# Substitutions in a minibinder against a bacterial RidA family protein

Target sequence: MHRVIETGLKKPTAPHEWAIEAGGTLYSVHVPIRPDGTIENGDSTAQAEVSFSDLKATLEAAGYTIHDVVLVQIYLTSLEHKAAVDNVYRGFFQKPLPVRVCVAVSDLPTPGTIIEVVATAVARS

Starting minibinder: QNTYSDVLSAKSEKDVVGAIITIYGVEYEILSVKYDEDSEDEEDDGVKYTKMTARAEIKNLETGDVYLADFNVVIFEDGTIRLFYDGTREKL

Co-folded model of the target and the binder:
Amino acid sequence: MHRVIETGLKKPTAPHEWAIEAGGTLYSVHVPIRPDGTIENGDSTAQAEVSFSDLKATLEAAGYTIHDVVLVQIYLTSLEHKAAVDNVYRGFFQKPLPVRVCVAVSDLPTPGTIIEVVATAVARS
Amino acid sequence: QNTYSDVLSAKSEKDVVGAIITIYGVEYEILSVKYDEDSEDEEDDGVKYTKMTARAEIKNLETGDVYLADFNVVIFEDGTIRLFYDGTREKL
């Protein structure tokens, strides 16, 4: 059985949830959308800041911390954004670091965005 | 300018005091900052940076209340600095 997490964002308009907890594992997706529903359309630094701040807020809403994150999947519209995204990332994550992938994709569904992040966190016991 | 993230980005350390950070949708002014002496120099992917913690007095711009708050800090080789909010200790 899984539990839908209230992340503080408006519900997605597409057929998914922002975050689900099941069996001590939290699964979440993050895009540069603010709690008021507006999209961060600035540069890759600004978009990464909103996306990872959303991850942090989502973890807290579920009773997790950034230290519980074990896997981060980062999807970019171009690897030219990776350096700016990594500079933000370095401030959000501490050692021991999660497993990570960062890849370029041809497009993302949220207009004007250059980043989407999927995270997996495991509750400590 | 991103008013919904818990992150402040500045060109250098001297630009931090007086800057505005948004924390959980609320704007605060940074009144003062004290950087922890313990820091770690890091390097990955050819990028050198220093990580440390800091404590700051922050003022809620709606209420005028002042709080002591913790931050994770990254300083890059070019002097660029980012503060990442890490919790509020107390109201002053």

All structures here were computed models, and the binding outcomes drawn from them were predictions, not measurements.

## Phe84Pro

The binder's Phe84, on a strand, packed against the target's Val88, Gly91 and Phe92. Proline made for a worse predicted binder than the starting sequence, which remained the working design. Pro84 reached only Gly91, and the binder's Val7 also lost its packing. Proline lacks a backbone NH, so it may have distorted the strand.

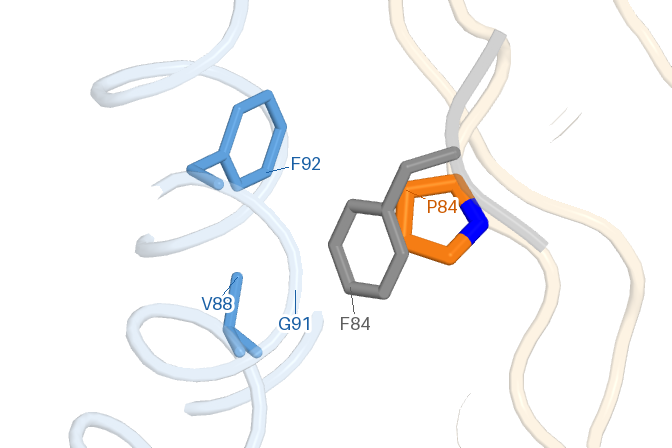
Phe84Pro, with the old side chain in gray, the new in orange, and target Val88, Gly91 and Phe92 in blue. The close-ups each come from a single predicted structure, whose polar contacts are dashed; the description keeps to bonds found in a majority of the models.

## Tyr4Arg

Tyr4, in a binder loop, rested against the target's Arg34 and Pro35. The arginine candidate was predicted to be strongly affinity-lowering. It could not be placed reliably on the target, perhaps because aromatic packing had given way to a positive charge near Arg34.

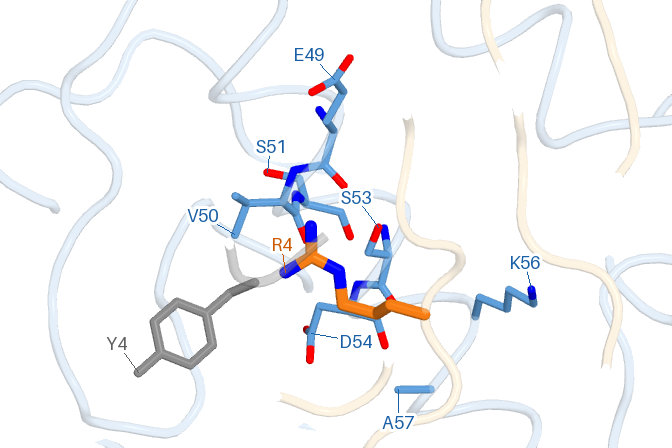
Tyr4Arg overlaid on the working design's pose, near target Glu49, Ser53 and Asp54.

## Tyr85Asp

The binder's Tyr85 formed a backbone hydrogen bond with the target's Lys56. Modeling placed aspartate level with the working design, which was kept. Asp85 formed a salt bridge with Lys56, apparently trading one polar contact for another of similar worth.

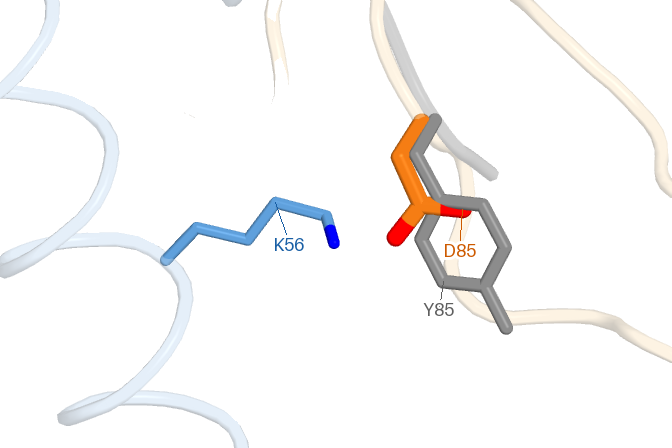
Tyr85Asp beside target Lys56.

## Phe84Leu

Leucine replaced the binder ring that lay against target Val88, Gly91 and Phe92. The prediction was that binding would be severely compromised. No dependable pose emerged, suggesting that hydrophobicity alone was insufficient and that side-chain shape mattered.

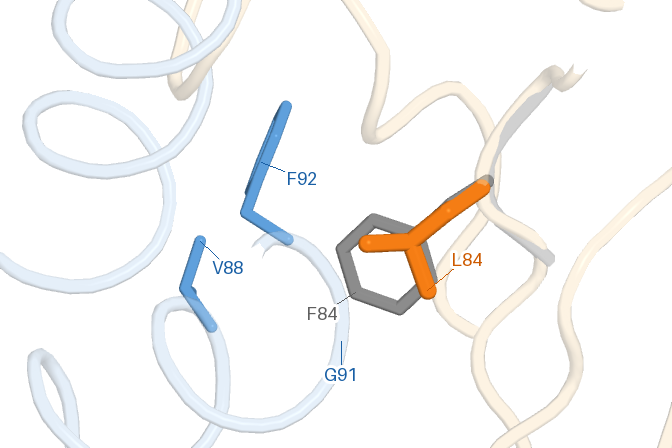
Phe84Leu overlaid on the working design's pose, with target Val88, Gly91 and Phe92.

## Ser5Lys

The binder's loop residue Ser5 sat against the target's Glu49. Relative to the working design, the lysine candidate was expected to bind about the same, and it was not adopted. Lys5 kept the packing and added a salt bridge to Glu49, a gain possibly offset by restraining a flexible side chain.

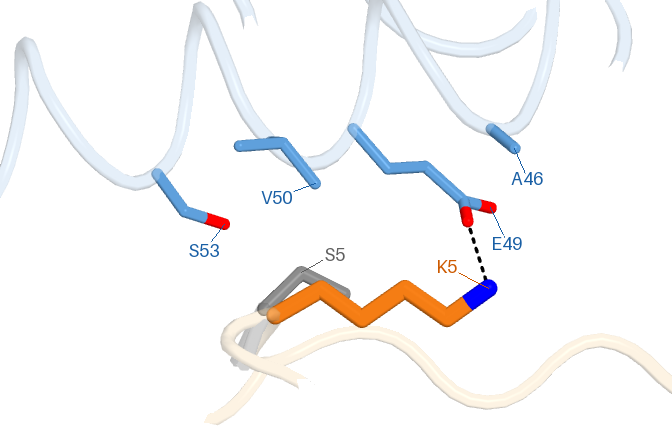
Ser5Lys with target Ala46, Glu49, Val50 and Ser53.

## Tyr49Glu

The binder's Tyr49, on a strand, lay against the target's Arg90. The predicted call for glutamate was greatly reduced binding. Although its charge complemented arginine, the complex became uncertain, so the ring's broad packing surface probably mattered more.

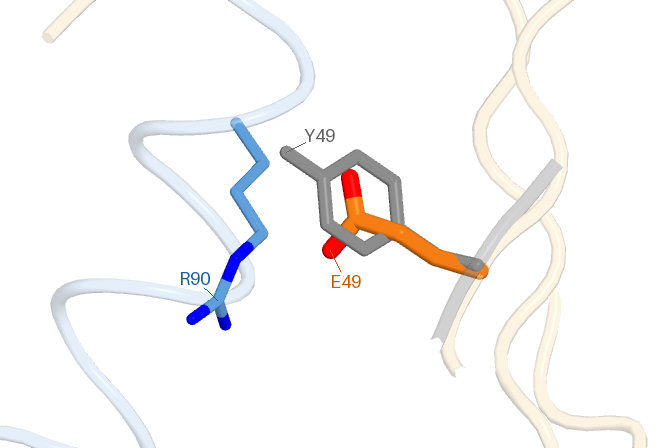
Tyr49Glu overlaid on the working design's pose, beside target Arg90.

## Tyr85Trp

Tryptophan replaced the binder's Tyr85, whose backbone bonded to target Lys56. This made for an essentially unchanged binder in the prediction, and tyrosine stayed. The hydrogen bond persisted, and because it used the backbone, a larger ring presumably had little to add.

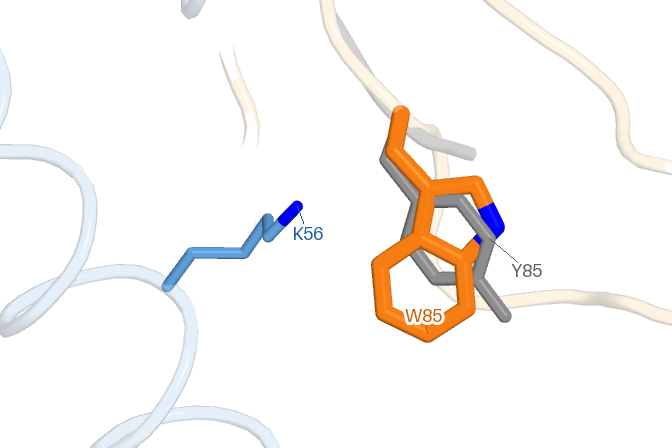
Tyr85Trp beside target Lys56.

## Asp6Glu

Asp6, in a binder loop, made a backbone hydrogen bond to the target's Ser53. The glutamate candidate was computed to be sharply affinity-lowering. It had no trustworthy pose to explain the loss, though the longer side chain may have carried its charge somewhere unfavorable.

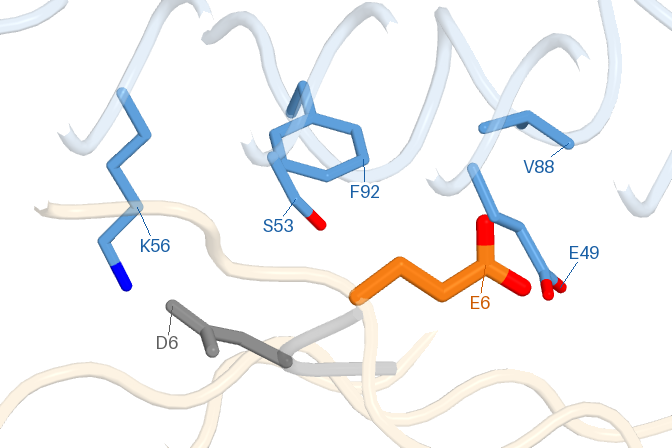
Asp6Glu overlaid on the working design's pose, near target Glu49, Ser53 and Lys56.

## Val74Asp

The binder's strand residue Val74 only grazed the target's Arg90 and Gly91. Aspartate fell below the working design in predicted binding. Its placement was unresolved, but a polar group may have been costly where the target limited access to water.

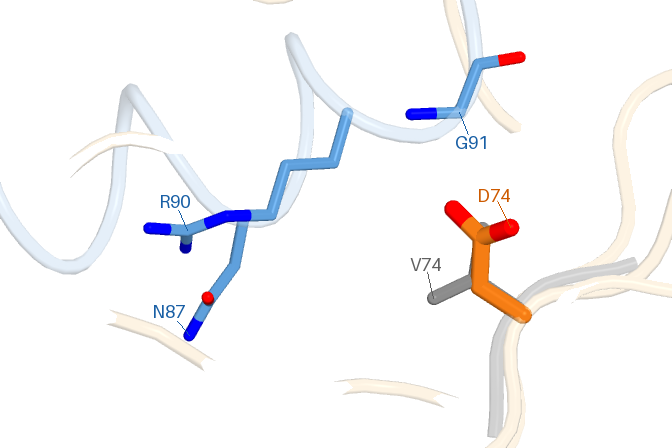
Val74Asp overlaid on the working design's pose, with target Asn87, Arg90 and Gly91.

## Tyr4Gln, Tyr49Gln and Arg82Glu

The binder's Tyr4 packed against target Arg34 and Pro35, its Tyr49 lay on target Arg90, and its Arg82 formed a salt bridge with target Glu49. With all three substituted, modeling indicated that binding would be badly compromised. No convincing complex remained. Losing both rings and reversing a charge could each have contributed, but their effects could not be separated.

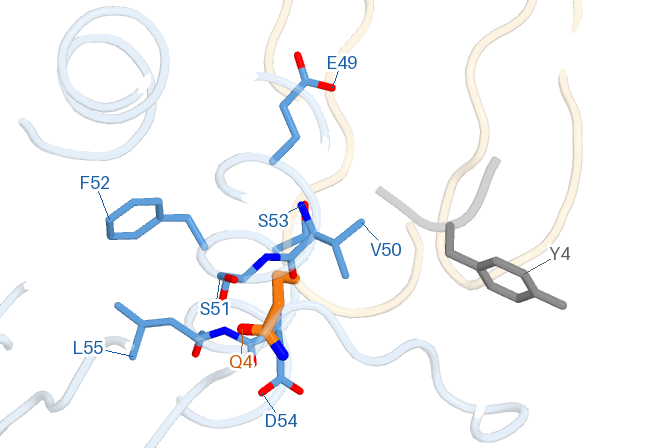
Tyr4Gln overlaid on the working design's pose, near target Glu49, Ser53 and Asp54.

## Asp6Phe

Phenylalanine replaced the binder's Asp6, which held target Ser53 through a backbone hydrogen bond. This candidate was expected to bind better than the working design and took its place. Phe6 kept the bond and packed against the target's Ser53, Lys56 and Ala57, although binder Tyr85 lost its bond to Lys56. Covering that helical surface with a ring likely outweighed the loss.

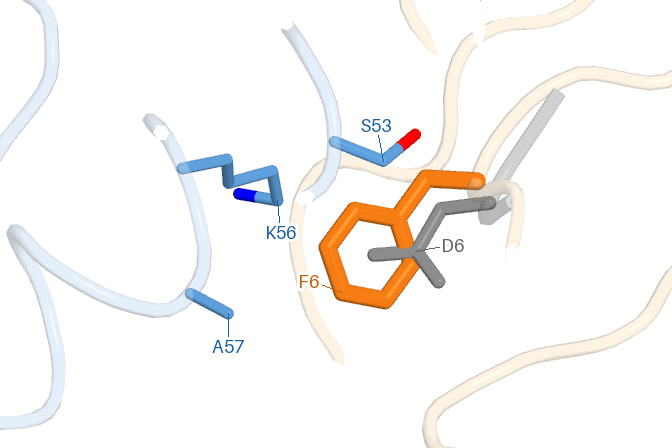
Asp6Phe with target Ser53, Lys56 and Ala57.

## Glu42Asp

The binder's Glu42, on a strand, formed a salt bridge with the target's Lys95. The predicted call for aspartate was little change in binding, so glutamate stayed. Asp42 kept the bridge, and binder Glu40 formed one too. The flexible lysine could apparently accommodate either length of acid.

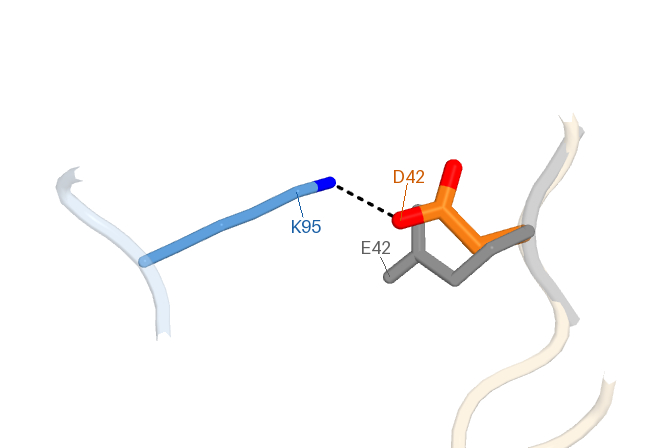
Glu42Asp beside target Lys95.

## Val7Ala

Val7, on the binder's first strand, touched the target's Glu49 and Phe92. Alanine made for a worse predicted binder. Ala7 still met Glu49 but no longer reached Phe92, and new polar contacts elsewhere seemingly could not repay that lost hydrophobic packing.

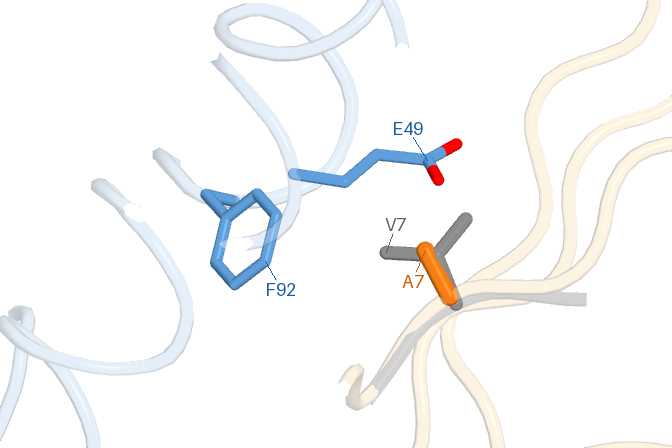
Val7Ala with target Glu49 and Phe92.

## Val74Gln

Glutamine replaced the binder's Val74, which lightly brushed target Arg90 and Gly91. The candidate was predicted to be strongly affinity-lowering. As with aspartate, no reliable pose was found. Valine may have supported the strand or nearby packing in a way neither polar residue could.

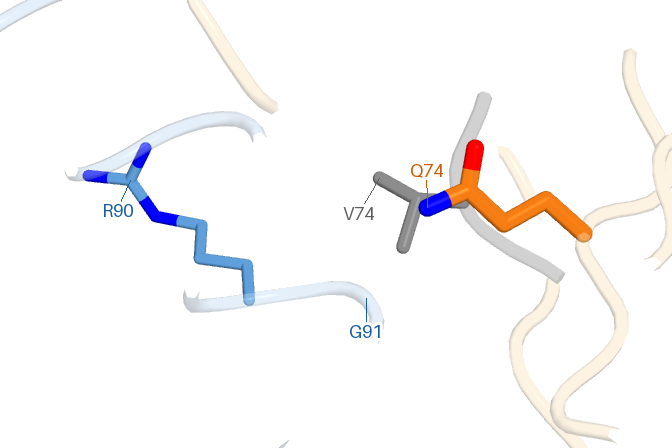
Val74Gln with target Arg90 and Gly91.

## Tyr85Glu

In the working design, Tyr85 now only skimmed the target's Lys56. Modeling placed glutamate far below that design. Glu85 also made little contact with Lys56, while binder Phe6 lost its packing against target Ser53, Lys56 and Ala57. The harm therefore seemed indirect, arising from disturbance of the Phe6 contacts.

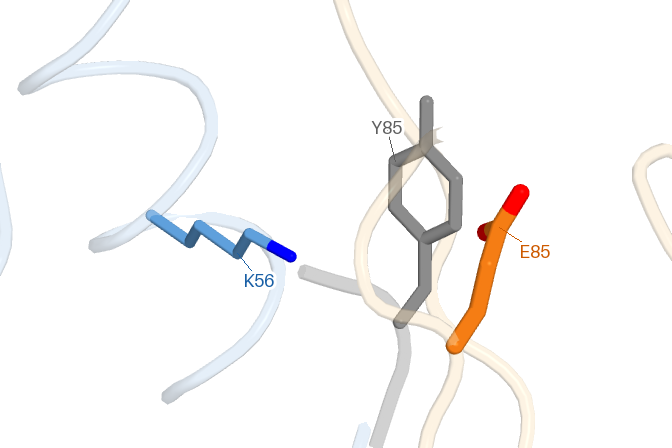
Tyr85Glu beside target Lys56.

## Phe84Met

The binder's Phe84 still covered target Val88, Gly91 and Phe92. With methionine there, the prediction was that binding would be largely untouched, and the working design stood. Met84 retained Gly91 and Phe92, while binder Tyr4 bonded to the backbone of target Ser53 and binder Arg82 paired with target Glu49. These gains may have balanced the loss of Val88.

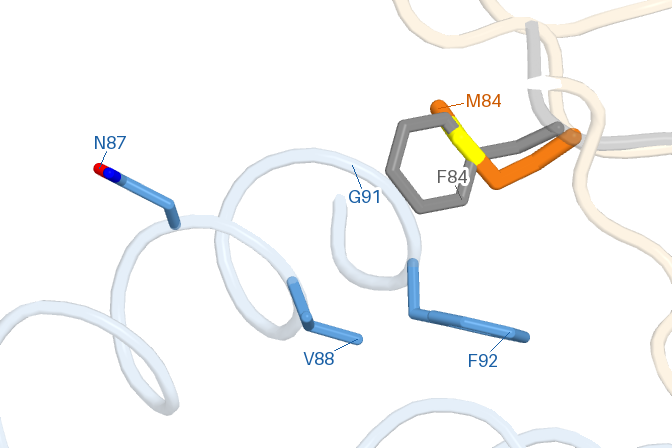
Phe84Met with target Asn87, Val88, Gly91 and Phe92.

## Arg82Met

In the working design, the strand residue Arg82 made only glancing contact with target Thr45, Glu49, Asn87 and Val88. The methionine candidate was expected to bind better and became the working design. Met82 packed against Asn87 and Val88, and binder Asn2 gained a hydrogen bond to target Glu49. A nonpolar chain probably suited this patch better than a poorly paired charge.

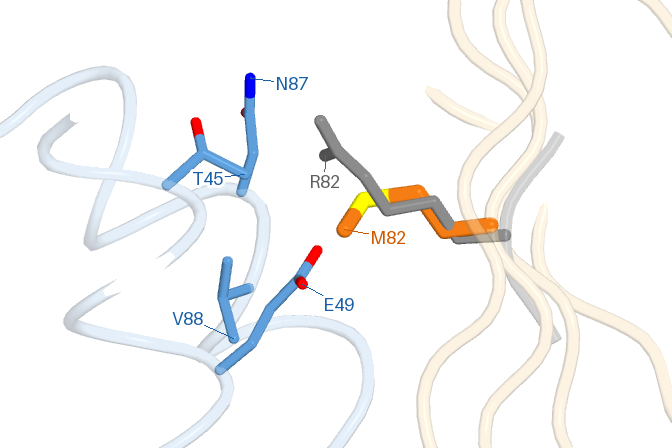
Arg82Met with target Thr45, Glu49, Asn87 and Val88.

## Met82Gln

Glutamine replaced the binder's new Met82, which rested on target Asn87 and Val88. The predicted call was much weaker binding. Gln82 scarcely reached either residue, and the binder's Asn2, Tyr4 and Phe6 lost contacts with target Glu49, Arg34 and Ser53, respectively. Since glutamine and methionine are similar in size, polarity was the likely cause.

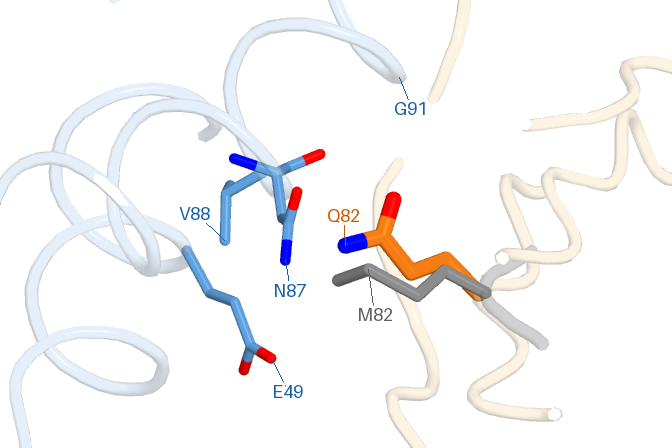
Met82Gln with target Glu49, Asn87, Val88 and Gly91.

## Lys14Asp, Ile20Thr and Phe84Val

The binder's Lys14, in a loop, and Ile20, on a strand, had no consistent target contact, while its Phe84 packed against target Val88, Gly91 and Phe92. Together the substitutions made for a better predicted binder, and all were kept. Val84 touched Gly91 and Phe92, and Asp14 and Thr20 still lacked steady partners on the target. The contacts did not explain the gain, and no single substitution could be credited.

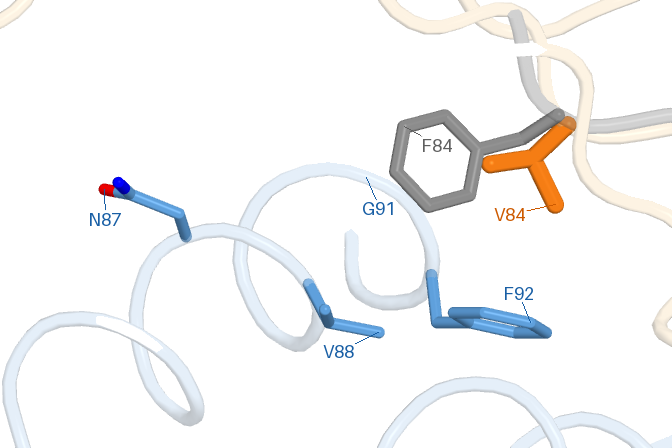
Phe84Val with target Asn87, Val88, Gly91 and Phe92.

## The final design and what the target wanted

The best design carried Asp6Phe, Lys14Asp, Ile20Thr, Arg82Met and Phe84Val. It was predicted to bind far better than the start, with a confidently modeled interface.

Final sequence: QNTYSFVLSAKSEDDVVGATITIYGVEYEILSVKYDEDSEDEEDDGVKYTKMTARAEIKNLETGDVYLADFNVVIFEDGTIMLVYDGTREKL

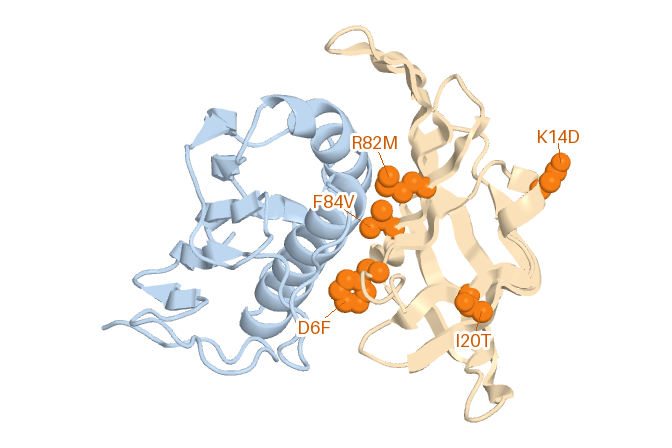
The final complex, with the target in pale blue, the binder in pale orange, and side chains that differ from the start as orange spheres.

The predictions favored nonpolar packing along the target's helices: phenylalanine at binder position 6 over Ser53, Lys56 and Ala57, valine at 7 reaching Phe92, and methionine at 82 against Val88. They also favored keeping binder Tyr4 against target Arg34 and Pro35, and binder Tyr49 against target Arg90. Binder position 84, facing target Gly91 and Phe92, accepted phenylalanine, methionine or, alongside other substitutions, valine, but neither proline nor leucine in the starting design.

Polar contacts accompanied this packing. The binder's Glu42, Asp44 and Asp45 paired with target Lys95, Arg90 and Lys82, respectively, and its Tyr24 and Lys51 supplied hydrogen bonds. Of these, only position 42 was varied, and either acid served.

Added salt bridges at binder positions 5 and 85 brought no predicted benefit. The models argued against trading Tyr4 or Tyr49 for charged residues, shrinking Val7, making position 74 polar, and placing glutamine at 82 or glutamate at 6 or 85.